A phenylalanine on a strand near the C-terminus of DsrE, a sulfurtransferase from Moorellales, offered an aromatic surface to a 77-residue minibinder, at a site where that strand lay beside a helix.

Target: MAQLCLVVQTGPYTYQNLDTAYGLARAALAKGHGVSLFLYIDGVVAANKNIDAPGERNIAAMLQELAAAGVRIASCGACSKFRGITDEMYIDGAEMGSLVDMADMIQEADVLINFGF

Starting binder: NDEAFIRRLEESDDDIDMIHQTIISKSDKLPEQYRILPLIIKLHYLYNKGNFSEDEKAVILARIEQLQEEFLDALGI

Co-folded model of the target and the binder:
Amino acid sequence: MAQLCLVVQTGPYTYQNLDTAYGLARAALAKGHGVSLFLYIDGVVAANKNIDAPGERNIAAMLQELAAAGVRIASCGACSKFRGITDEMYIDGAEMGSLVDMADMIQEADVLINFGF
Amino acid sequence: NDEAFIRRLEESDDDIDMIHQTIISKSDKLPEQYRILPLIIKLHYLYNKGNFSEDEKAVILARIEQLQEEFLDALGI
């Protein structure tokens, strides 16, 4: 059993990094591994429960599924507030955090994958 | 057939998405398999944005799932 940390800096839909992070998280959970996900910079947009995607995959719902499956999901709260997303707007199971939480997740991880620009 | 279809997609263009990855591992096995991750991202892009039939999308998704397992296996986890 290992711990995988996924950091996503890019926003949903325009970039596919959240789709890939979701797929890797599910694959790691299926192998009996732990997963943490940190939403950074534009990635914080994905935690917004108000995302409405008729006819498309709903990224917020996908992250809520991961949280329900035991993935720790945290965000850069400053990045979120900078984008007008408050903690009341978050999906259940995601926490508005800080770079301290990211550092903790990275330190606990056996593998870190960062999805940047 | 499905294999030829997937090969054409994987070989069609080198660089649909740009990504920076940093992997920190407690094992000596650091991955040539980082080449797998851009391929997964490319196939996600094609799956989401391409004009493929439902049958073709199913083939793409199956390949994505296979590559995800191969990637994790290559990381030793």
């Amino acid at each position: 059993m290992a711990q995988l940390c996924l950091v996503v800096q890019t926003g949903p839909y325009t970039y596919q990094n959240l789709d890939t992070a979701y797929g890797l998280a599910r694959a790691a959970l299926a192998k009996g591994h732990g997963v943490s996900l940190f939403l950074y910079i534009d990635g914080v947009v994905a935690a917004n429960k108000n995302i409405d995607a008729p006819g498309e995959r709903n990224i917020a719902a996908m992250l809520q599924e991961l949280a329900a499956a035991g993935v720790r999901i945290a965000s850069c709260g400053a990045c979120s507030k900078f984008r007008g997303i408050t903690d009341e707007m978050y999906i259940d199971g995601a926490e508005m955090g800080s770079l301290v939480d990211m550092a903790d997740m990275i330190q606990e991880a056996d593998v870190l994958i960062n999805f940047g620009f | 057939n499905d294999e030829a279809f997937i090969r054409r997609l994987e070989e069609s263009d080198d660089d649909i998405d740009m990504i920076h990855q940093t992997i920190i591992s407690k094992s000596d096995k650091l991955p040539e398999q980082y080449r797998i991750l851009p391929l997964i991202i490319k196939l996600h892009y094609l799956y989401n944005k391409g004009n493929f039939s439902e049958d073709e999308k199913a083939v793409i998704l199956a390949r994505i799932e296979q590559l995800q397992e191969e990637f994790l296996d290559a990381l030793g986890i």

All structures and effects described here were predicted by computer, and none was checked in an experiment.

That phenylalanine, Phe115, met Leu37 and Ile41 of the binder's second helix. The binder's strand paired with the target's at Leu112, while its third helix covered the target helix from Gly23 to Lys31. Each round made a substitution in the parent, the best design up to that point.

In round 1, I40Y in the second helix made predicted binding far weaker. Ile40 had rested against target Thr20, whereas the tyrosine variant could not be placed on the target with confidence. The ring was probably too large for the space between the helices.

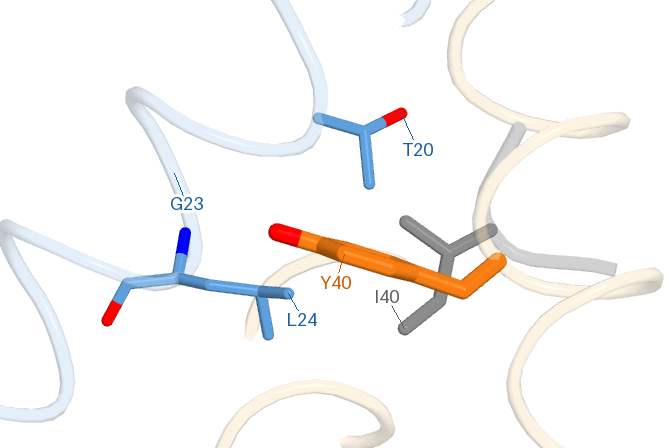
I40Y beside target Thr20, Gly23 and Leu24, with the old side chain gray, the new one orange and target residues blue. Each close-up shows one of several predicted models, with close polar atoms joined by dashes; a bond that most other predictions lack is treated as absent in the text.

Round 2 tried K49Y in the same helix, which was predicted to be neutral. Lys49 had only grazed target Tyr13 and Gln16, and the tyrosine hydrogen-bonded to the Tyr13 backbone. Such a bond may do little more than replace one to water. The parent was unchanged.

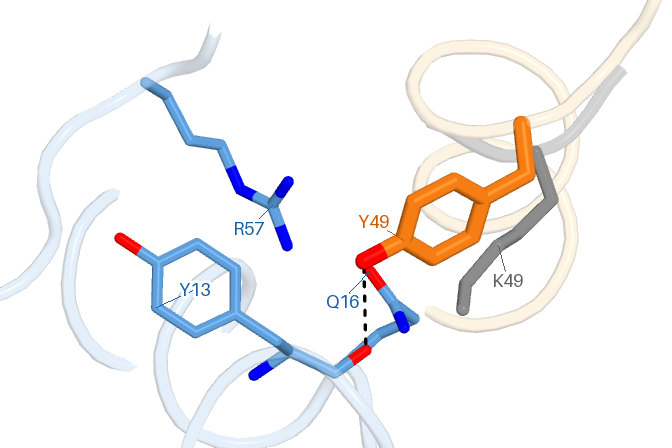
K49Y with target Tyr13, Gln16 and Arg57.

The third-helix substitution L72I ranked about level with the parent in round 3 and was not kept. Both isomers lay against target Ala27, Ala28 and Lys31, suggesting that either aliphatic shape suited this patch. An added contact between binder Leu75 and target Val111 brought no evident benefit.

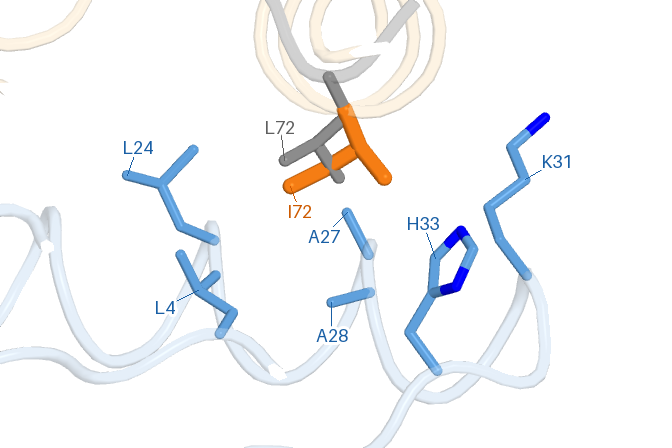
L72I among target Leu24, Ala27, Ala28 and Lys31.

Round 4, T22S in the binder's strand, left predicted binding about the same and was set aside. Threonine had brushed target Ile113 and Asn114, and serine brushed only Asn114, so the methyl group apparently mattered little. Elsewhere, binder Ile77 reached target Leu4.

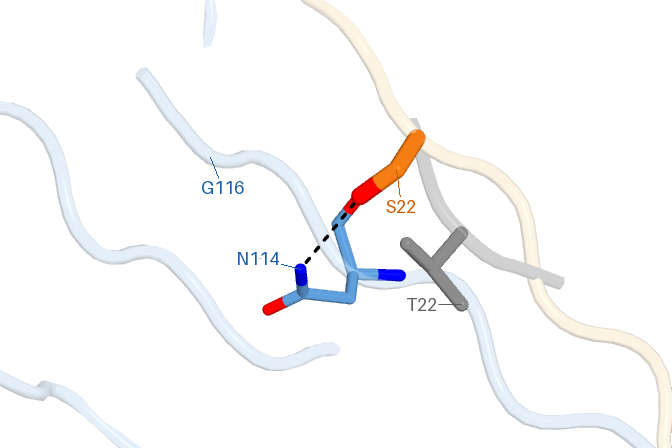
T22S near target Asn114 and Gly116, with the old binder superimposed on the new pose.

In round 5, I19G in the loop before the strand made predicted binding far stronger. Ile19 had made no lasting target contact, and glycine only skimmed target Tyr15, Gly116 and Phe117. Its neighbors gained more: binder Asp17 now leaned on and hydrogen-bonded to target Tyr15, and binder Met18 formed a backbone hydrogen bond with target Asn17. Glycine lacks a side chain and allows unusual backbone angles, which probably let the loop settle against the target. This variant became the parent.

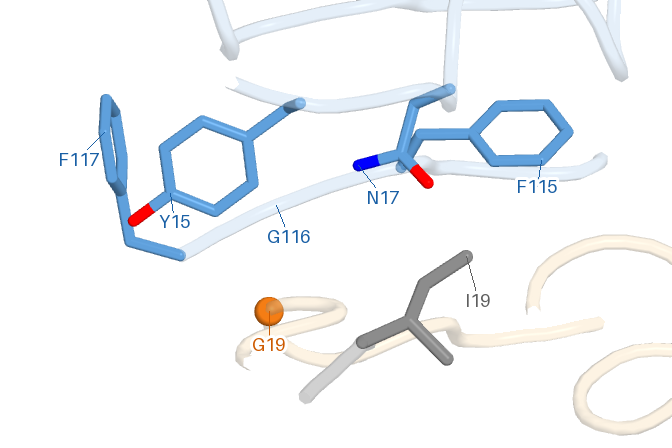
I19G with target Tyr15, Asn17, Gly116 and Phe117.

L37F, in the second helix, was computed to be unfavorable in round 6 and was dropped. Phenylalanine kept leucine's contact with target Phe115 and added Ile113, and hydrogen bonds appeared elsewhere to target Asn17, Asp19 and Gln107. However, binder Met18 lost its bond to Asn17, and binder Ile40 left target Thr20. The larger ring may have shifted how the binder sat.

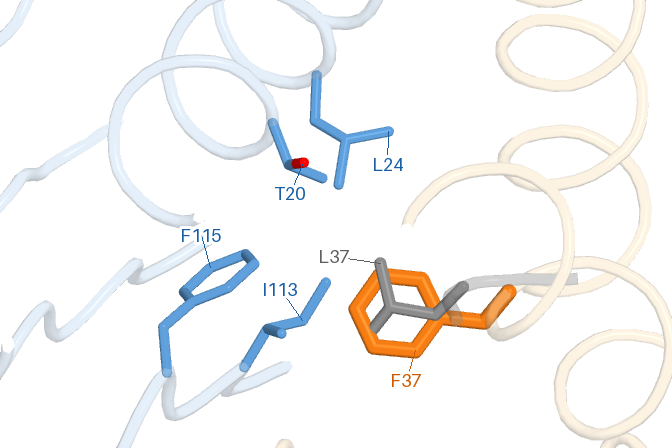
L37F among target Thr20, Leu24, Ile113 and Phe115.

Round 7 placed I23Y in the strand, and the variant ranked far lower than the parent. Tyrosine contacted target Ile113 as isoleucine had, but binder Met18 lost its bond to target Asn17, and binder Leu75 parted from target Val111. These distant losses suggested that the bulky, polar-tipped ring disturbed the wider fit.

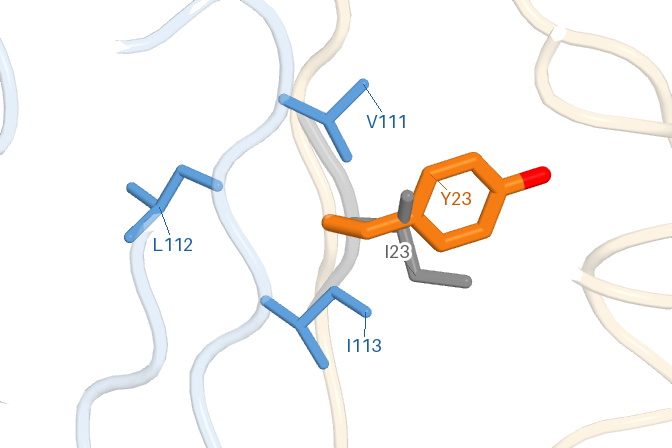
I23Y alongside target Val111, Leu112 and Ile113.

Another strand substitution, Q21H, was predicted to be deleterious in round 8. Gln21 had lain against target Phe115, whereas histidine only grazed Asn114, and the bond from binder Met18 to target Asn17 disappeared. A rigid imidazole perhaps could not fit as glutamine had. The parent kept Gln21.

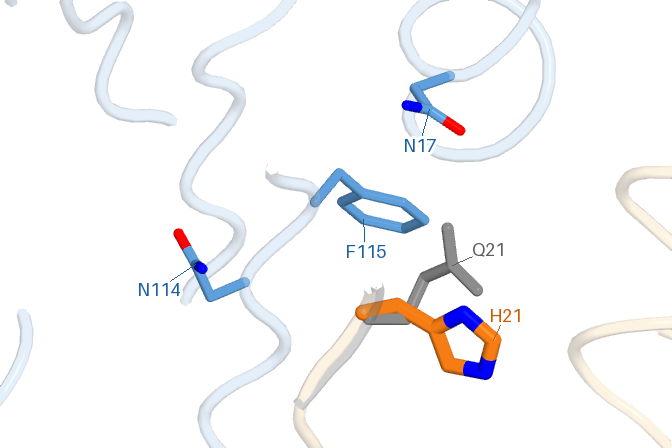
Q21H near target Asn17, Asn114 and Phe115.

In round 9, I24Y at the strand's end was computed to be neutral and was not adopted. Both residues touched target Leu112 and paired with its backbone. Strand pairing uses main-chain atoms, and the ring found no additional partner.

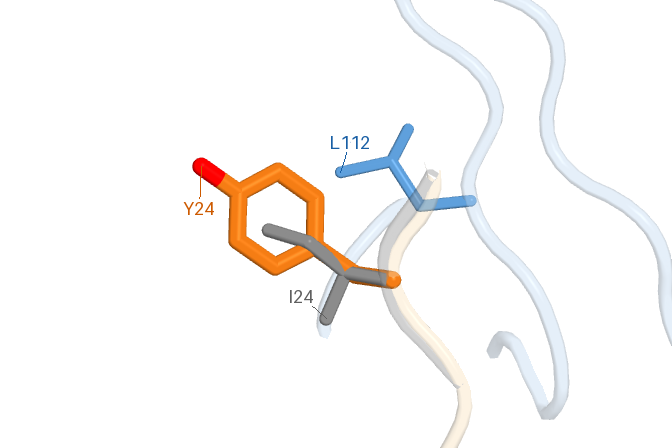
I24Y next to target Leu112.

Round 10 introduced D17P in the loop near binder Gly19, and the variant ranked higher. Proline gave up aspartate's hydrogen bond to target Tyr15 but stayed against that residue. Binder His44 replaced Asn48 in packing against target Gln16, and binder Ile77 gained a backbone hydrogen bond with target Lys31. Proline sits well on aromatic rings and restricts loop motion, either of which could have helped. D17P joined I19G in the parent.

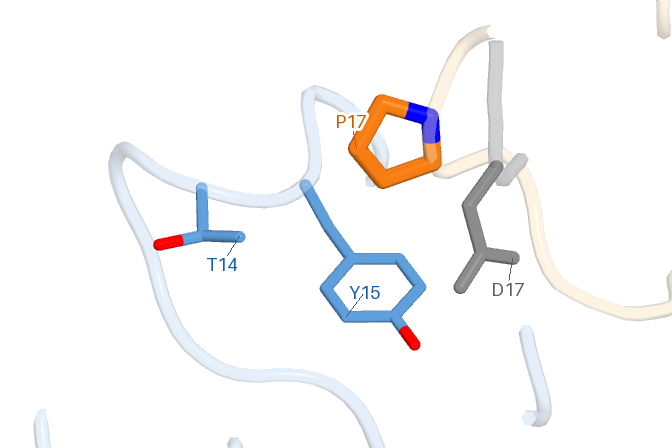
D17P with target Thr14 and Tyr15.

Predicted binding hardly changed in round 11 with S25T, just past the strand. Serine and threonine both touched target Val111, while binder Ile77 lost its backbone bond to target Lys31. The extra methyl group seemed to offer little, and serine stayed.

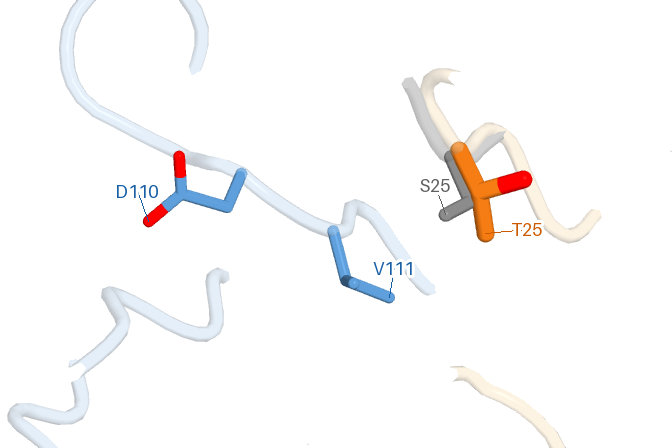
S25T beside target Asp110 and Val111.

Round 12 tested D73T in the third helix, with a neutral predicted effect. Asp73 had formed a salt bridge with target Lys31, and threonine had no persistent target partner, although binder Ile77 gained a backbone bond with target His33. Surface ion pairs compete with water, which may explain why this one was dispensable. The parent stood.

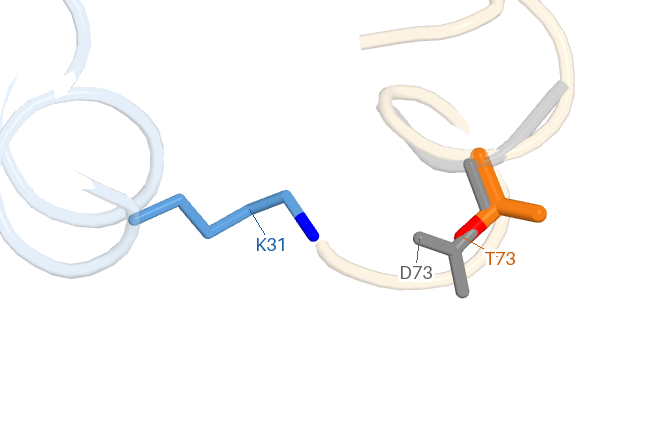
D73T and target Lys31.

At the binder's C-terminus, I77V ranked about the same in round 13 and was not retained. Valine kept target His33 and Val111, exchanged Ala2 for Leu4 and lost the backbone bond to Lys31. Binder Glu69 formed a salt bridge with that lysine and binder Leu72 reached target Leu24, possibly compensating.

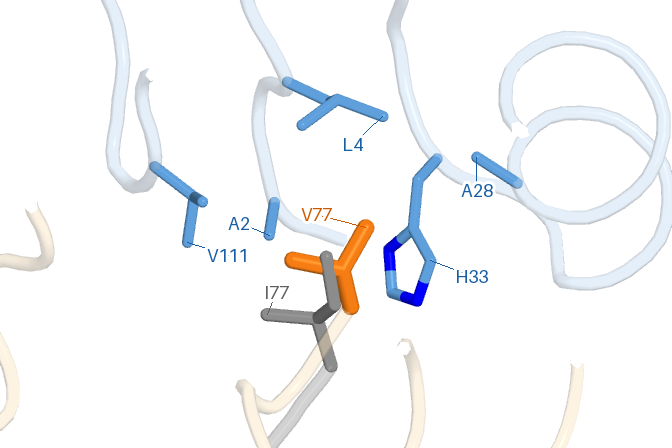
I77V among target Ala2, Leu4, His33 and Val111.

Round 14 returned to the strand with I24R, which was predicted to be beneficial. Arginine preserved the pairing and side-chain contact with target Leu112 and added hydrogen bonds to the backbones of target Ile106 and Ala109. Its long side chain ends in donors suited to carbonyl oxygens, a plausible advantage over both isoleucine and tyrosine. Although binder Met18 lost its bond to target Asn17 and binder Leu72 left target Ala28, I24R was carried forward.

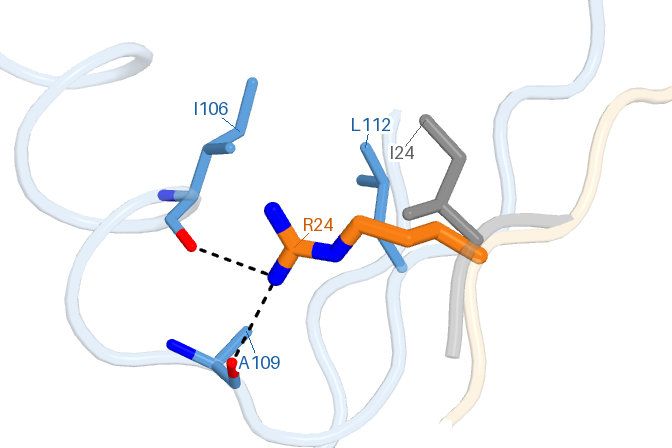
I24R with target Ile106, Ala109 and Leu112.

In round 15, Y45R in the second helix was computed to make little difference, so the parent remained. Arginine lay against target Gln16 like tyrosine and hydrogen-bonded to the target's Thr14 backbone. Meanwhile binder Lys49 lost a bond to the backbone of target Tyr13, so gain and loss may have canceled.

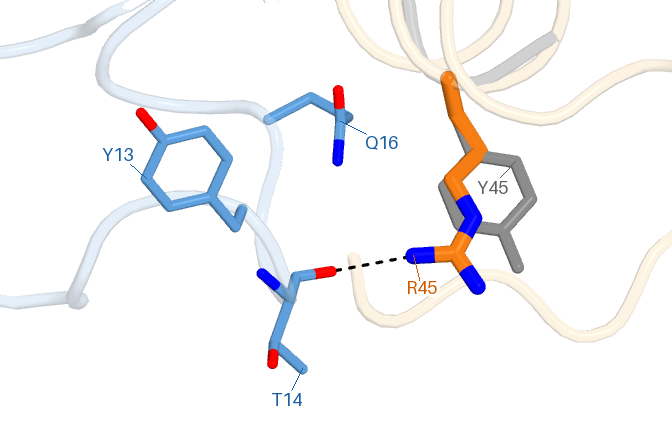
Y45R near target Tyr13, Thr14 and Gln16.

The strand substitution Q21V ranked alongside the parent in round 16 and did not replace it. Valine, like glutamine and unlike histidine, maintained contact with target Phe115, suggesting that this packing mattered more than polarity. Binder Met18 regained its bond to target Asn17, while binder Pro17 lost touch with target Thr14.

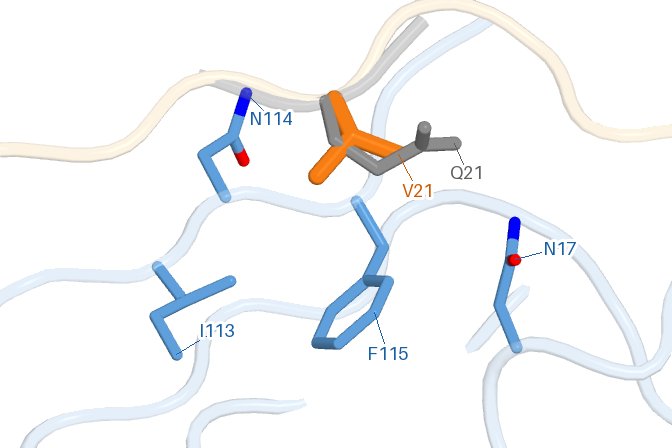
Q21V among target Asn17, Ile113, Asn114 and Phe115.

The best design overall was D17P/I19G/I24R, with a confidently modeled interface and far stronger predicted binding than the start.

Final binder: NDEAFIRRLEESDDDIPMGHQTIRSKSDKLPEQYRILPLIIKLHYLYNKGNFSEDEKAVILARIEQLQEEFLDALGI

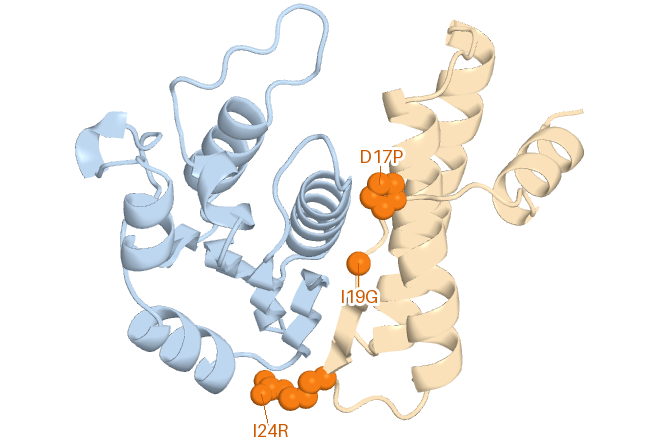
The final complex, with the target pale blue, the binder pale orange and the side chains changed by D17P/I19G/I24R as orange spheres.

Against this target, the predictions favored a binder strand whose His20, Thr22 and Arg24 paired with the target backbone between Leu112 and Phe117. They preferred glycine at binder position 19, proline at 17 against target Tyr15, and arginine at 24 reaching the backbone of target Ile106 and Ala109. On the binder's helices, aliphatic Leu37, Ile40 and Ile41 covered target Thr20 and Phe115, polar His44 and Asn48 bonded around target Gln16, Asp19 and Thr20, and nonpolar Phe71, Leu72 and Leu75 met target Leu24, Ala27 and Val111.

The predictions disfavored the aromatic replacements tried at binder positions 23, 37 and 40, as well as histidine at 21, where a side chain able to rest on target Phe115 fared better. They were largely indifferent to the conservative swaps at binder positions 22, 25, 72 and 77, and to the polar contacts gained or lost at 45, 49 and 73.